Mutating a minibinder against a Rieske domain-containing protein

The target is a Rieske domain-containing protein from Ignavibacteria: MSDSQFFFICNVADLVEGKGKRFIINDCDVAVFRLNEEISVLSNICPHQKAAIIYDGIIEENKIICPAHSWEFNIKTGCYQDGRHGLDSFEVKVQDGKVFAKIFRKEINW

The starting design is a minibinder of 89 residues: DIFDRAIDVVEEFREYLRDELGEDFNLFVEVRELKSGRHLFANLWNDDDGLAVALRVRRRGSRYTFFIYALPEYRDEFSRRVEELRELQ

In silico complex, binder last:
Amino acid sequence: MSDSQFFFICNVADLVEGKGKRFIINDCDVAVFRLNEEISVLSNICPHQKAAIIYDGIIEENKIICPAHSWEFNIKTGCYQDGRHGLDSFEVKVQDGKVFAKIFRKEINW
Amino acid sequence: DIFDRAIDVVEEFREYLRDELGEDFNLFVEVRELKSGRHLFANLWNDDDGLAVALRVRRRGSRYTFFIYALPEYRDEFSRRVEELRELQ
Repeated sequence: MSDSQFFFICNVADLVEGKGKRFIINDCDVAVFRLNEEISVLSNICPHQKAAIIYDGIIEENKIICPAHSWEFNIKTGCYQDGRHGLDSFEVKVQDGKVFAKIFRKEINW
Repeated sequence: DIFDRAIDVVEEFREYLRDELGEDFNLFVEVRELKSGRHLFANLWNDDDGLAVALRVRRRGSRYTFFIYALPEYRDEFSRRVEELRELQ
């Protein structure tokens, strides 16, 4: 799996505390959150109905609540409350006020 | 009461899609008490298309905030119907 490269996403200043923002990076739809000076990058696609809406989710404590069906995901790991895999989570690096993440595109067989 | 009217907007849109466009969707409705206020979640979805439209209404005191999602083909008509609802606050 080739996943060694960080992609630039945005400046930290582009992010509003307590809100998500949508980006398309390396052909992936991602949601970026800034909470308590920490940055998280998750898949923007809600797995239940494949809707690109996670960036508009409700942040409560350490959870993102899907605005369509109120499903809950851990903001840092993307996991459901019981620990099962929910949203893909991407490794984040913040350097000089800039946000980078390892955004991998899943292999597609033709 | 605004929640009831919001549910009606989504239900009426479901009927519109079925009657005028021949498209069938399931209705989802839930009310949750969150720290940010009371939230209504209402949406139309099916297995073939996924989420078609969604309306979330937050009540905090006497104020209502509306959040809309819609697939491009439904956005104009759904937004028009929700805007009529927003004029009631």

The site spans strands and loops of the target. Its I58, I65 and P67 form a hydrophobic patch, followed along the chain by A68, H69 and S70. Target E60, E61 and E72 supply negative charge, and another loop presents Q49, K50 and A51. The binder meets this surface mainly with side chains from its four strands. All structures and binding effects described here are computed predictions, not measurements. Each mutant is made from the baseline, the best binder so far.

The first mutant combines F28→L, R32→V, L34→K and Y69→H. In the starting design, F28 rests on target H69, R32 bonds to the target's S70 backbone and E72, L34 covers target I58, E60 and I65, and Y69 touches target I53. Once these mutations are made, the binder is predicted to bind more loosely. It cannot be placed reliably, so the cause is uncertain, though losing a salt bridge and putting lysine against isoleucines are both plausible costs.

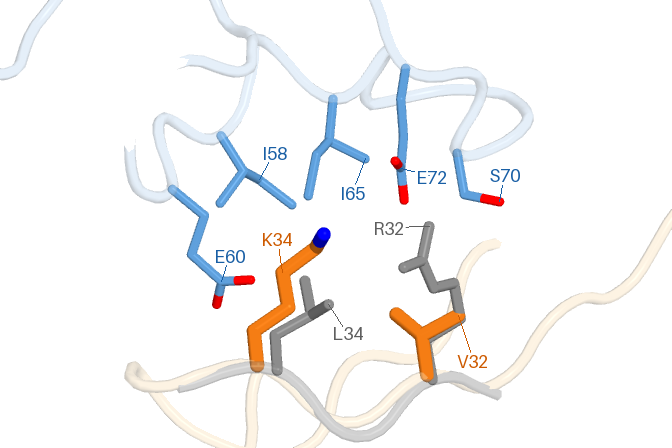
L34→K and R32→V laid onto the earlier design's pose, with old side chains gray, new ones orange, and target I58, E60, I65, S70 and E72 blue. Only one of the repeated predictions is pictured each time, with dashes for its possible hydrogen bonds; the text goes by what most predictions agree on, which may be fewer bonds.

Next come R56→I and F67→I. Binder R56 lies across target I58 and P67, while F67 only grazes target D56. The predicted outcome is a decline in binding, with no dependable pose. Arginine's long aliphatic stem may reach a surface that the shorter, branched isoleucine cannot.

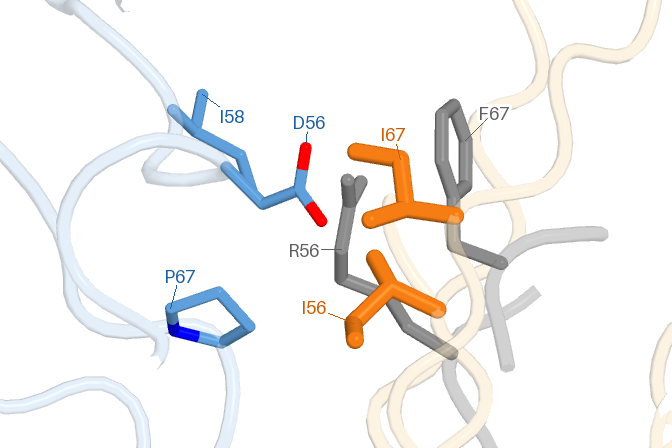
R56→I and F67→I beside target D56, I58 and P67.

F28→M, E30→Q, N43→M and R56→Y replace residues that contact, respectively, target H69, S70, the A68 backbone, and I58 with P67. Carrying them, the binder is expected to attach far less firmly. Its placement is unresolved, but methionine could not reproduce the hydrogen bond from N43.

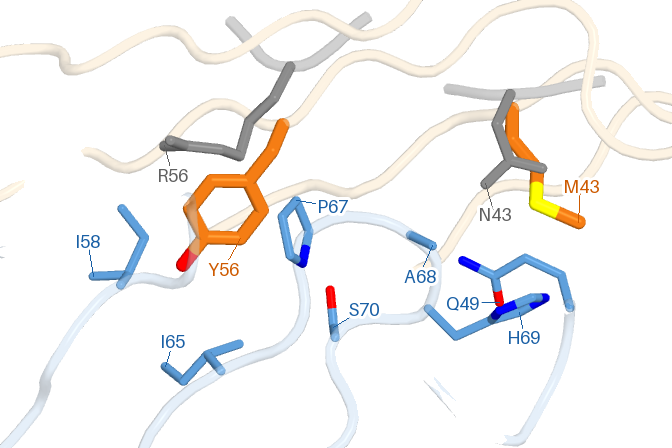
R56→Y and N43→M near target Q49, I58, P67 and A68.

L34→Y and F41→M both face the hydrophobic patch, where L34 meets target I58 and I65, and F41 meets target I58, P67 and S70. With this pair, predicted affinity decreases. No clear pose emerges; perhaps the patch needs particular shapes as well as nonpolar surface.

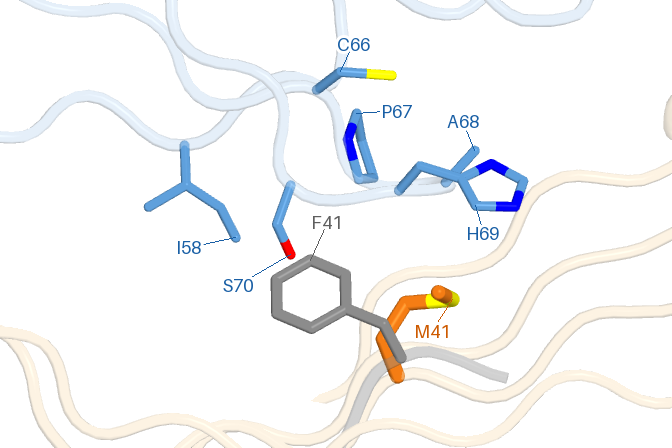
F41→M near target I58, P67 and S70.

H39→R, F41→I and R56→I all alter residues that lean on target I58. With them, the modelled binder holds the target far less firmly and has no well-defined position. Disrupted packing around that isoleucine is a reasonable guess.

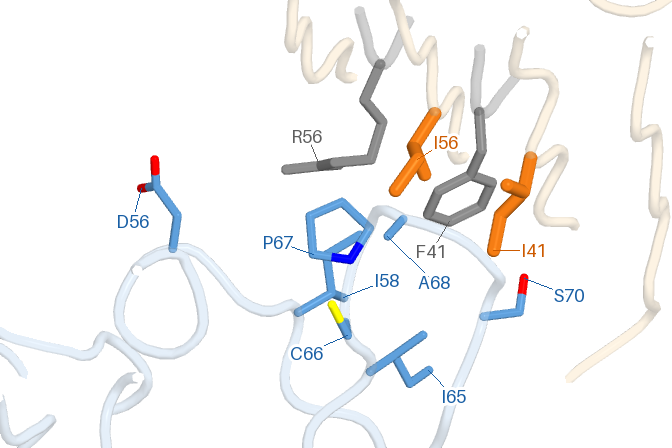
F41→I and R56→I near target I58, I65 and P67.

F28→L and E30→R change the ring against target H69 and the carboxylate bonded to target S70. Compared with the baseline, still the starting design, the pair is predicted to enhance affinity, and it is carried forward. L28 and R30 keep the same partners. Binder F41 now also reaches target H69, and L51 makes a backbone-to-backbone hydrogen bond with target Q49, while H39 leaves target I58. Arginine may suit this acidic surface better than glutamate, but the mutations are not tested separately.

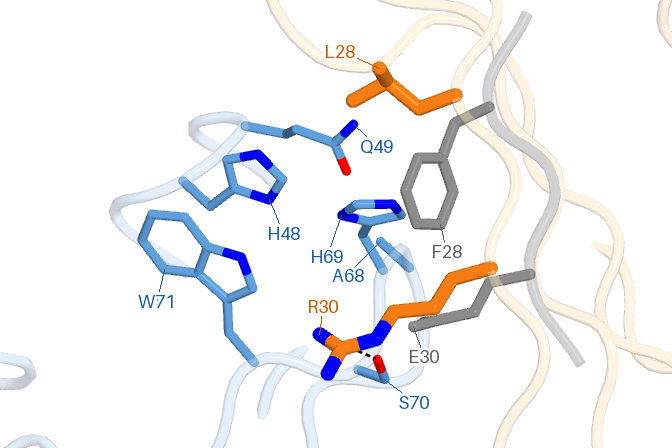
F28→L and E30→R near target H69 and S70.

E20→R and E87→R reverse charges on the binder's helices, where neither residue has a lasting target contact. Once they are introduced, the binder is predicted to bind about as before, and the baseline stands. Neither arginine engages the target, so adding positive charge at a distance seems insufficient.

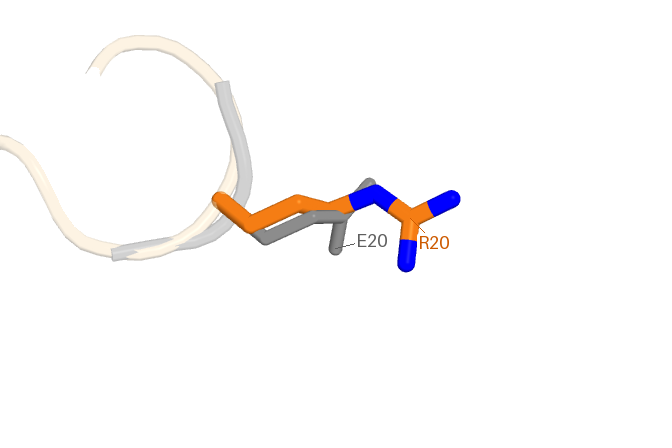
E20→R, with no target residue close enough to draw.

L28→Q and L34→K replace the leucines lying on target H69 and on target I58 and I65. Carrying both, the binder is expected to attach far less firmly. There is no trustworthy pose, but burying polar groups where leucines sat would probably be costly.

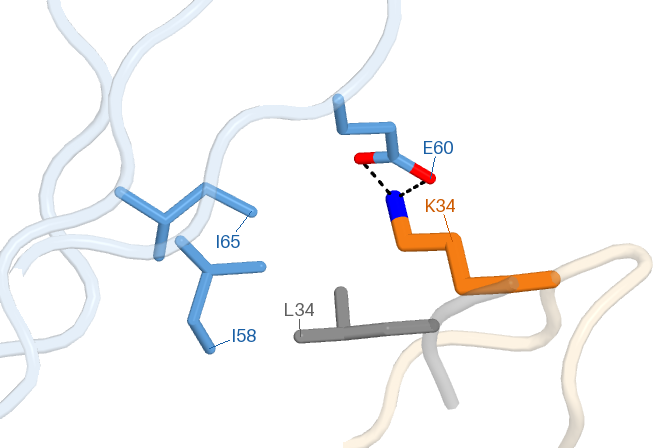
L34→K beside target I58, E60 and I65.

Another mutant combines E20→R, R38→I, N43→S and D47→E. E20 and R38 have no steady partner, N43 hydrogen-bonds to target Q49 and the A68 backbone, and the backbone of D47 bonds to target K50. Computed affinity increases, and this becomes the baseline. S43 keeps only the bond to target Q49, E47 keeps the one to target K50, and R20 and I38 stay out of contact. The contacts do not explain the gain.

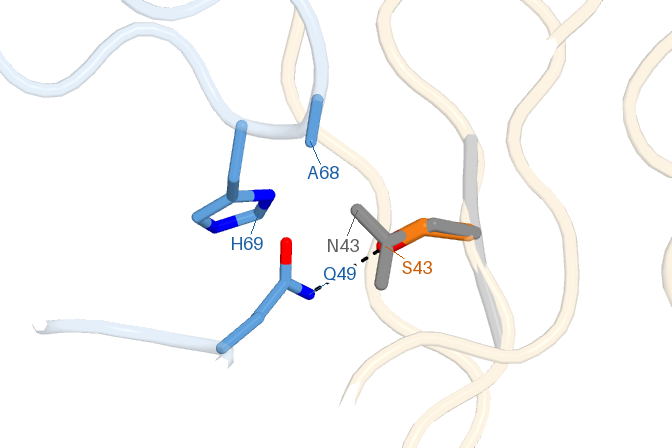
N43→S near target Q49, A68 and H69.

L28→F, S36→L and L51→A come next. L28 touches target H69, loop residue S36 hydrogen-bonds to target E60, and L51 nestles against target Q49 and A51. With these mutations, the modelled binder holds the target less firmly. F28 still meets target H69, but L36 only brushes target E60, and the new alanine retains just its backbone bond to target Q49. Binder R32 also loses a bond to target S70. These losses seem to outweigh contacts gained by binder L34, F41 and S43.

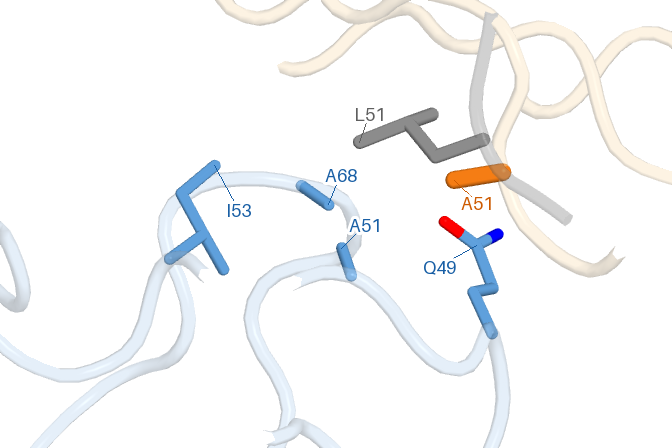
Binder L51→A near target Q49, A51, I53 and A68.

R32→M, L34→F, S36→H and E47→D affect, respectively, contacts with target S70 and E72, I58 and I65, E60, and K50. Compared with the baseline, the set is predicted to reduce affinity greatly, leaving the pose uncertain. Methionine's inability to form arginine's salt bridge may contribute.

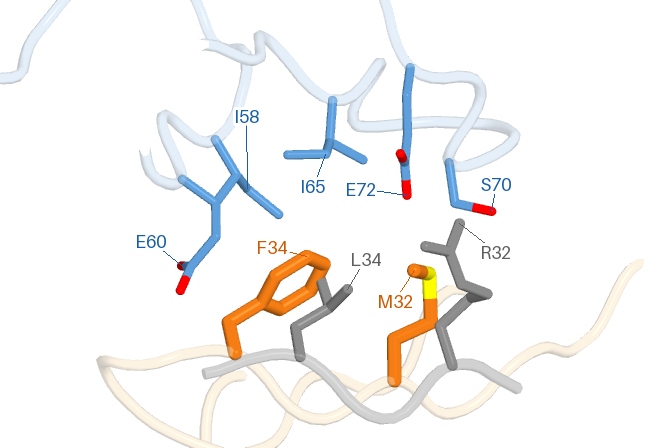
L34→F and R32→M near target I58, I65, S70 and E72.

L28→F and R30→E restore the starting residues opposite target H69 and S70, while Y69→S shortens the side chain on target I53. Once these are in place, the binder is predicted to bind more loosely. Those partners are all still contacted, but E30 lacks the packing that R30 made on target H69. The result fits a preference for L28 with R30, although losing the tyrosine ring could also matter.

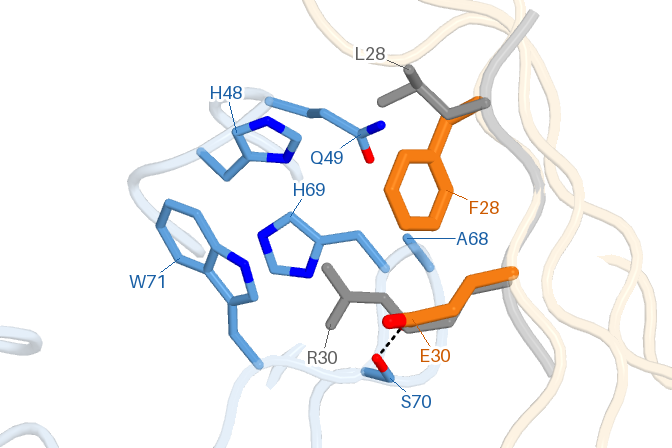
L28→F and R30→E near target H69 and S70.

The binder next receives L34→R, E47→V and R56→K. L34 and R56 share target I58, and the E47 backbone bonds to target K50. The predicted outcome is a steep decline in binding, without a reliable pose. Charge at position 34 is again a suspect, and lysine may not reproduce the packing of R56.

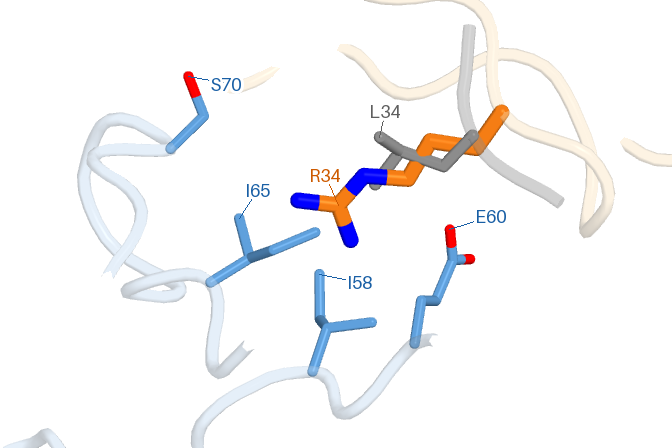
L34→R laid onto the earlier design's pose, near target I58, E60, I65 and S70.

R30→H, F41→V and L51→Y span the sheet. R30 contacts target H69 and S70, F41 covers target I58 and P67 through S70, and L51 meets target Q49 and A51. Carrying these mutations, the binder is expected to attach far less firmly. Its position is undetermined, but valine probably covers much less of the patch than phenylalanine.

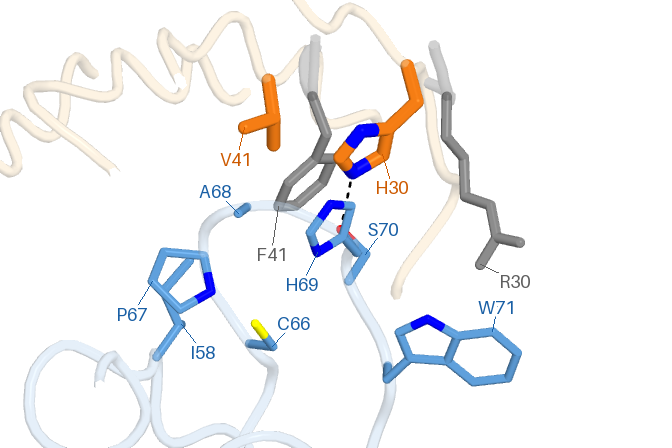
F41→V and R30→H near target I58, P67, H69 and S70.

L28→Y and L34→T change the leucines on target H69 and on target I58 and I65; they come with F67→Y and L71→G, at positions lacking steady contacts. Predicted affinity decreases. Y28 gains hydrogen bonds to the target's H69 backbone and S70, but binder R30 and R32 each lose one to that serine, and S36 loses its backbone bond to target E60. T34 merely skims target E60 and I65. The tyrosine may simply displace existing bonds while threonine gives up packing.

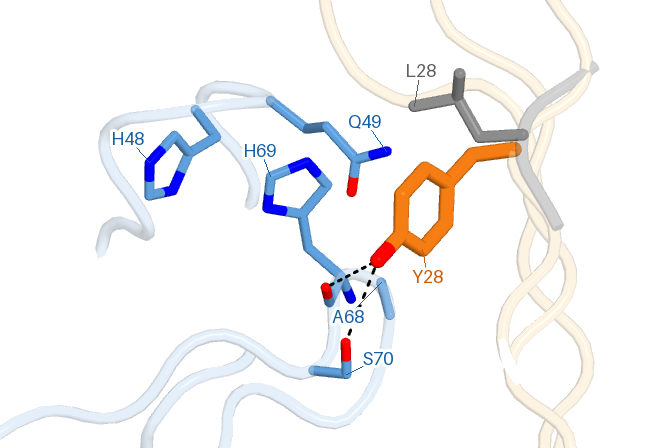
L28→Y near target H69 and S70.

R18→K, N26→D and L71→K lie in the first helix, the first strand and a loop, none in steady contact with the target. With them, the modelled binder holds the target more firmly, and they join the baseline. The new residues also stay off the target, yet binder H39 regains target I58, L51 reaches target A68, and Y69 hydrogen-bonds to target D56. The effect is presumably indirect, and no single mutation can be credited.

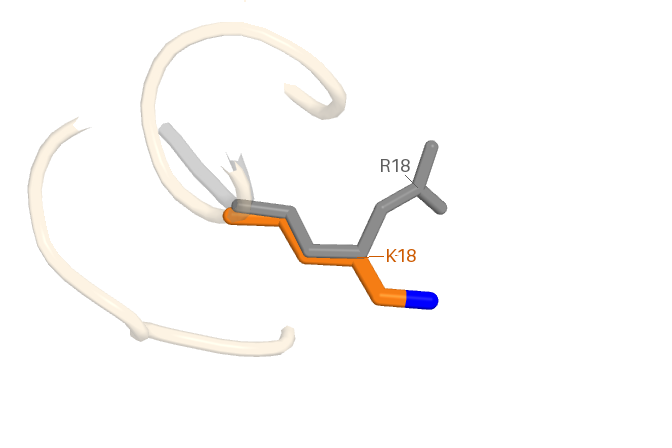
R18→K, with no target residue close enough to draw.

L28→H, R30→H, K35→L and L51→I alter the pair facing target H69 and S70, the lysine salt-bridged to target E61, and the leucine on target Q49, A51 and A68. Compared with the baseline, they are predicted to reduce affinity sharply. Both histidines make hydrogen bonds, but L35 cannot form the salt bridge, and I51 only rests on target Q49, without the backbone bond. Binder R32, F41 and S43 also lose contacts, suggesting that the whole sheet sits less well.

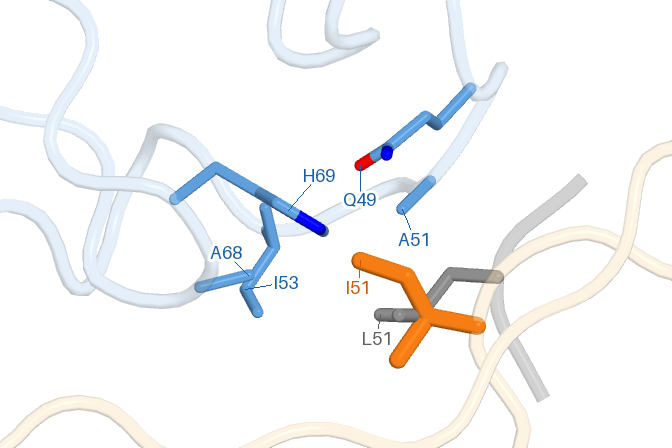
Binder L51→I near target Q49, A51 and A68.

R32→K and F41→T replace the arginine bonded to target S70 and E72 and the ring over the hydrophobic patch. Once both are made, the binder is predicted to bind far more loosely, with no credible pose. Lysine keeps the charge but lacks arginine's hydrogen-bonding geometry, and threonine probably leaves the patch underfilled.

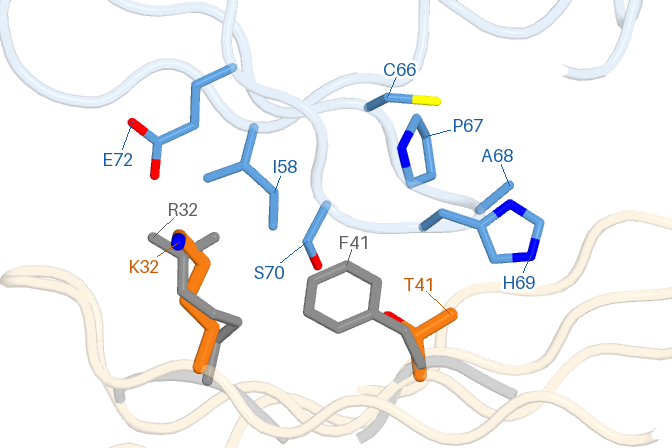
F41→T and R32→K near target I58, P67, S70 and E72.

The best design overall carries R18→K, E20→R, N26→D, F28→L, E30→R, R38→I, N43→S, D47→E and L71→K. It is predicted to bind far better than the starting design, and its interface is modelled with confidence.

Its sequence is: DIFDRAIDVVEEFREYLKDRLGEDFDLLVRVRELKSGIHLFASLWNEDDGLAVALRVRRRGSRYTFFIYAKPEYRDEFSRRVEELRELQ

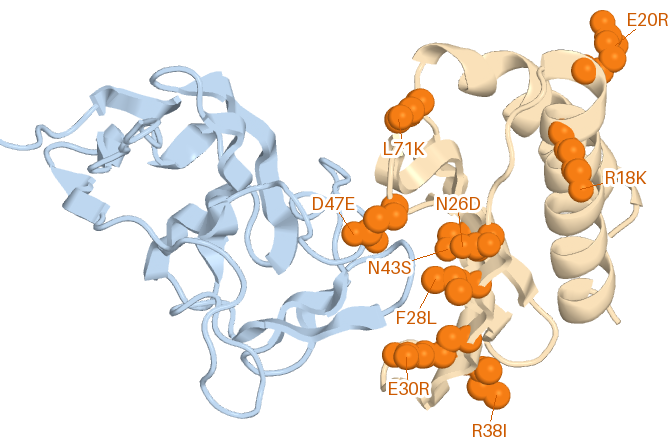
The whole final complex, with the target pale blue, the binder pale orange, and side chains that differ from the start as orange spheres.

The predictions favor a binder that covers target I58, I65 and P67 with well-fitted side chains: an aromatic ring at binder position 41, leucine at 34 and a long arginine at 56. Around that core they favor L28 and R30 against target H69 and S70, R32 bridging target S70 and E72, and K35 and S36 engaging target E60 and E61. At the target's Q49 loop, binder L51 provides both packing and a backbone hydrogen bond, supported by S43, W45 and E47, while binder Y69 reaches target I53 and D56.

The predictions disfavor mutants with charged, polar or aromatic residues at binder position 34, no ring at 41, or substitutes for R32, R56 or L51, even conservative ones. An added hydrogen bond appears to be worth little if others are lost, whereas changes outside the interface can accompany better contacts within it. Because every mutant carries several mutations, these preferences are inferences from recurring patterns.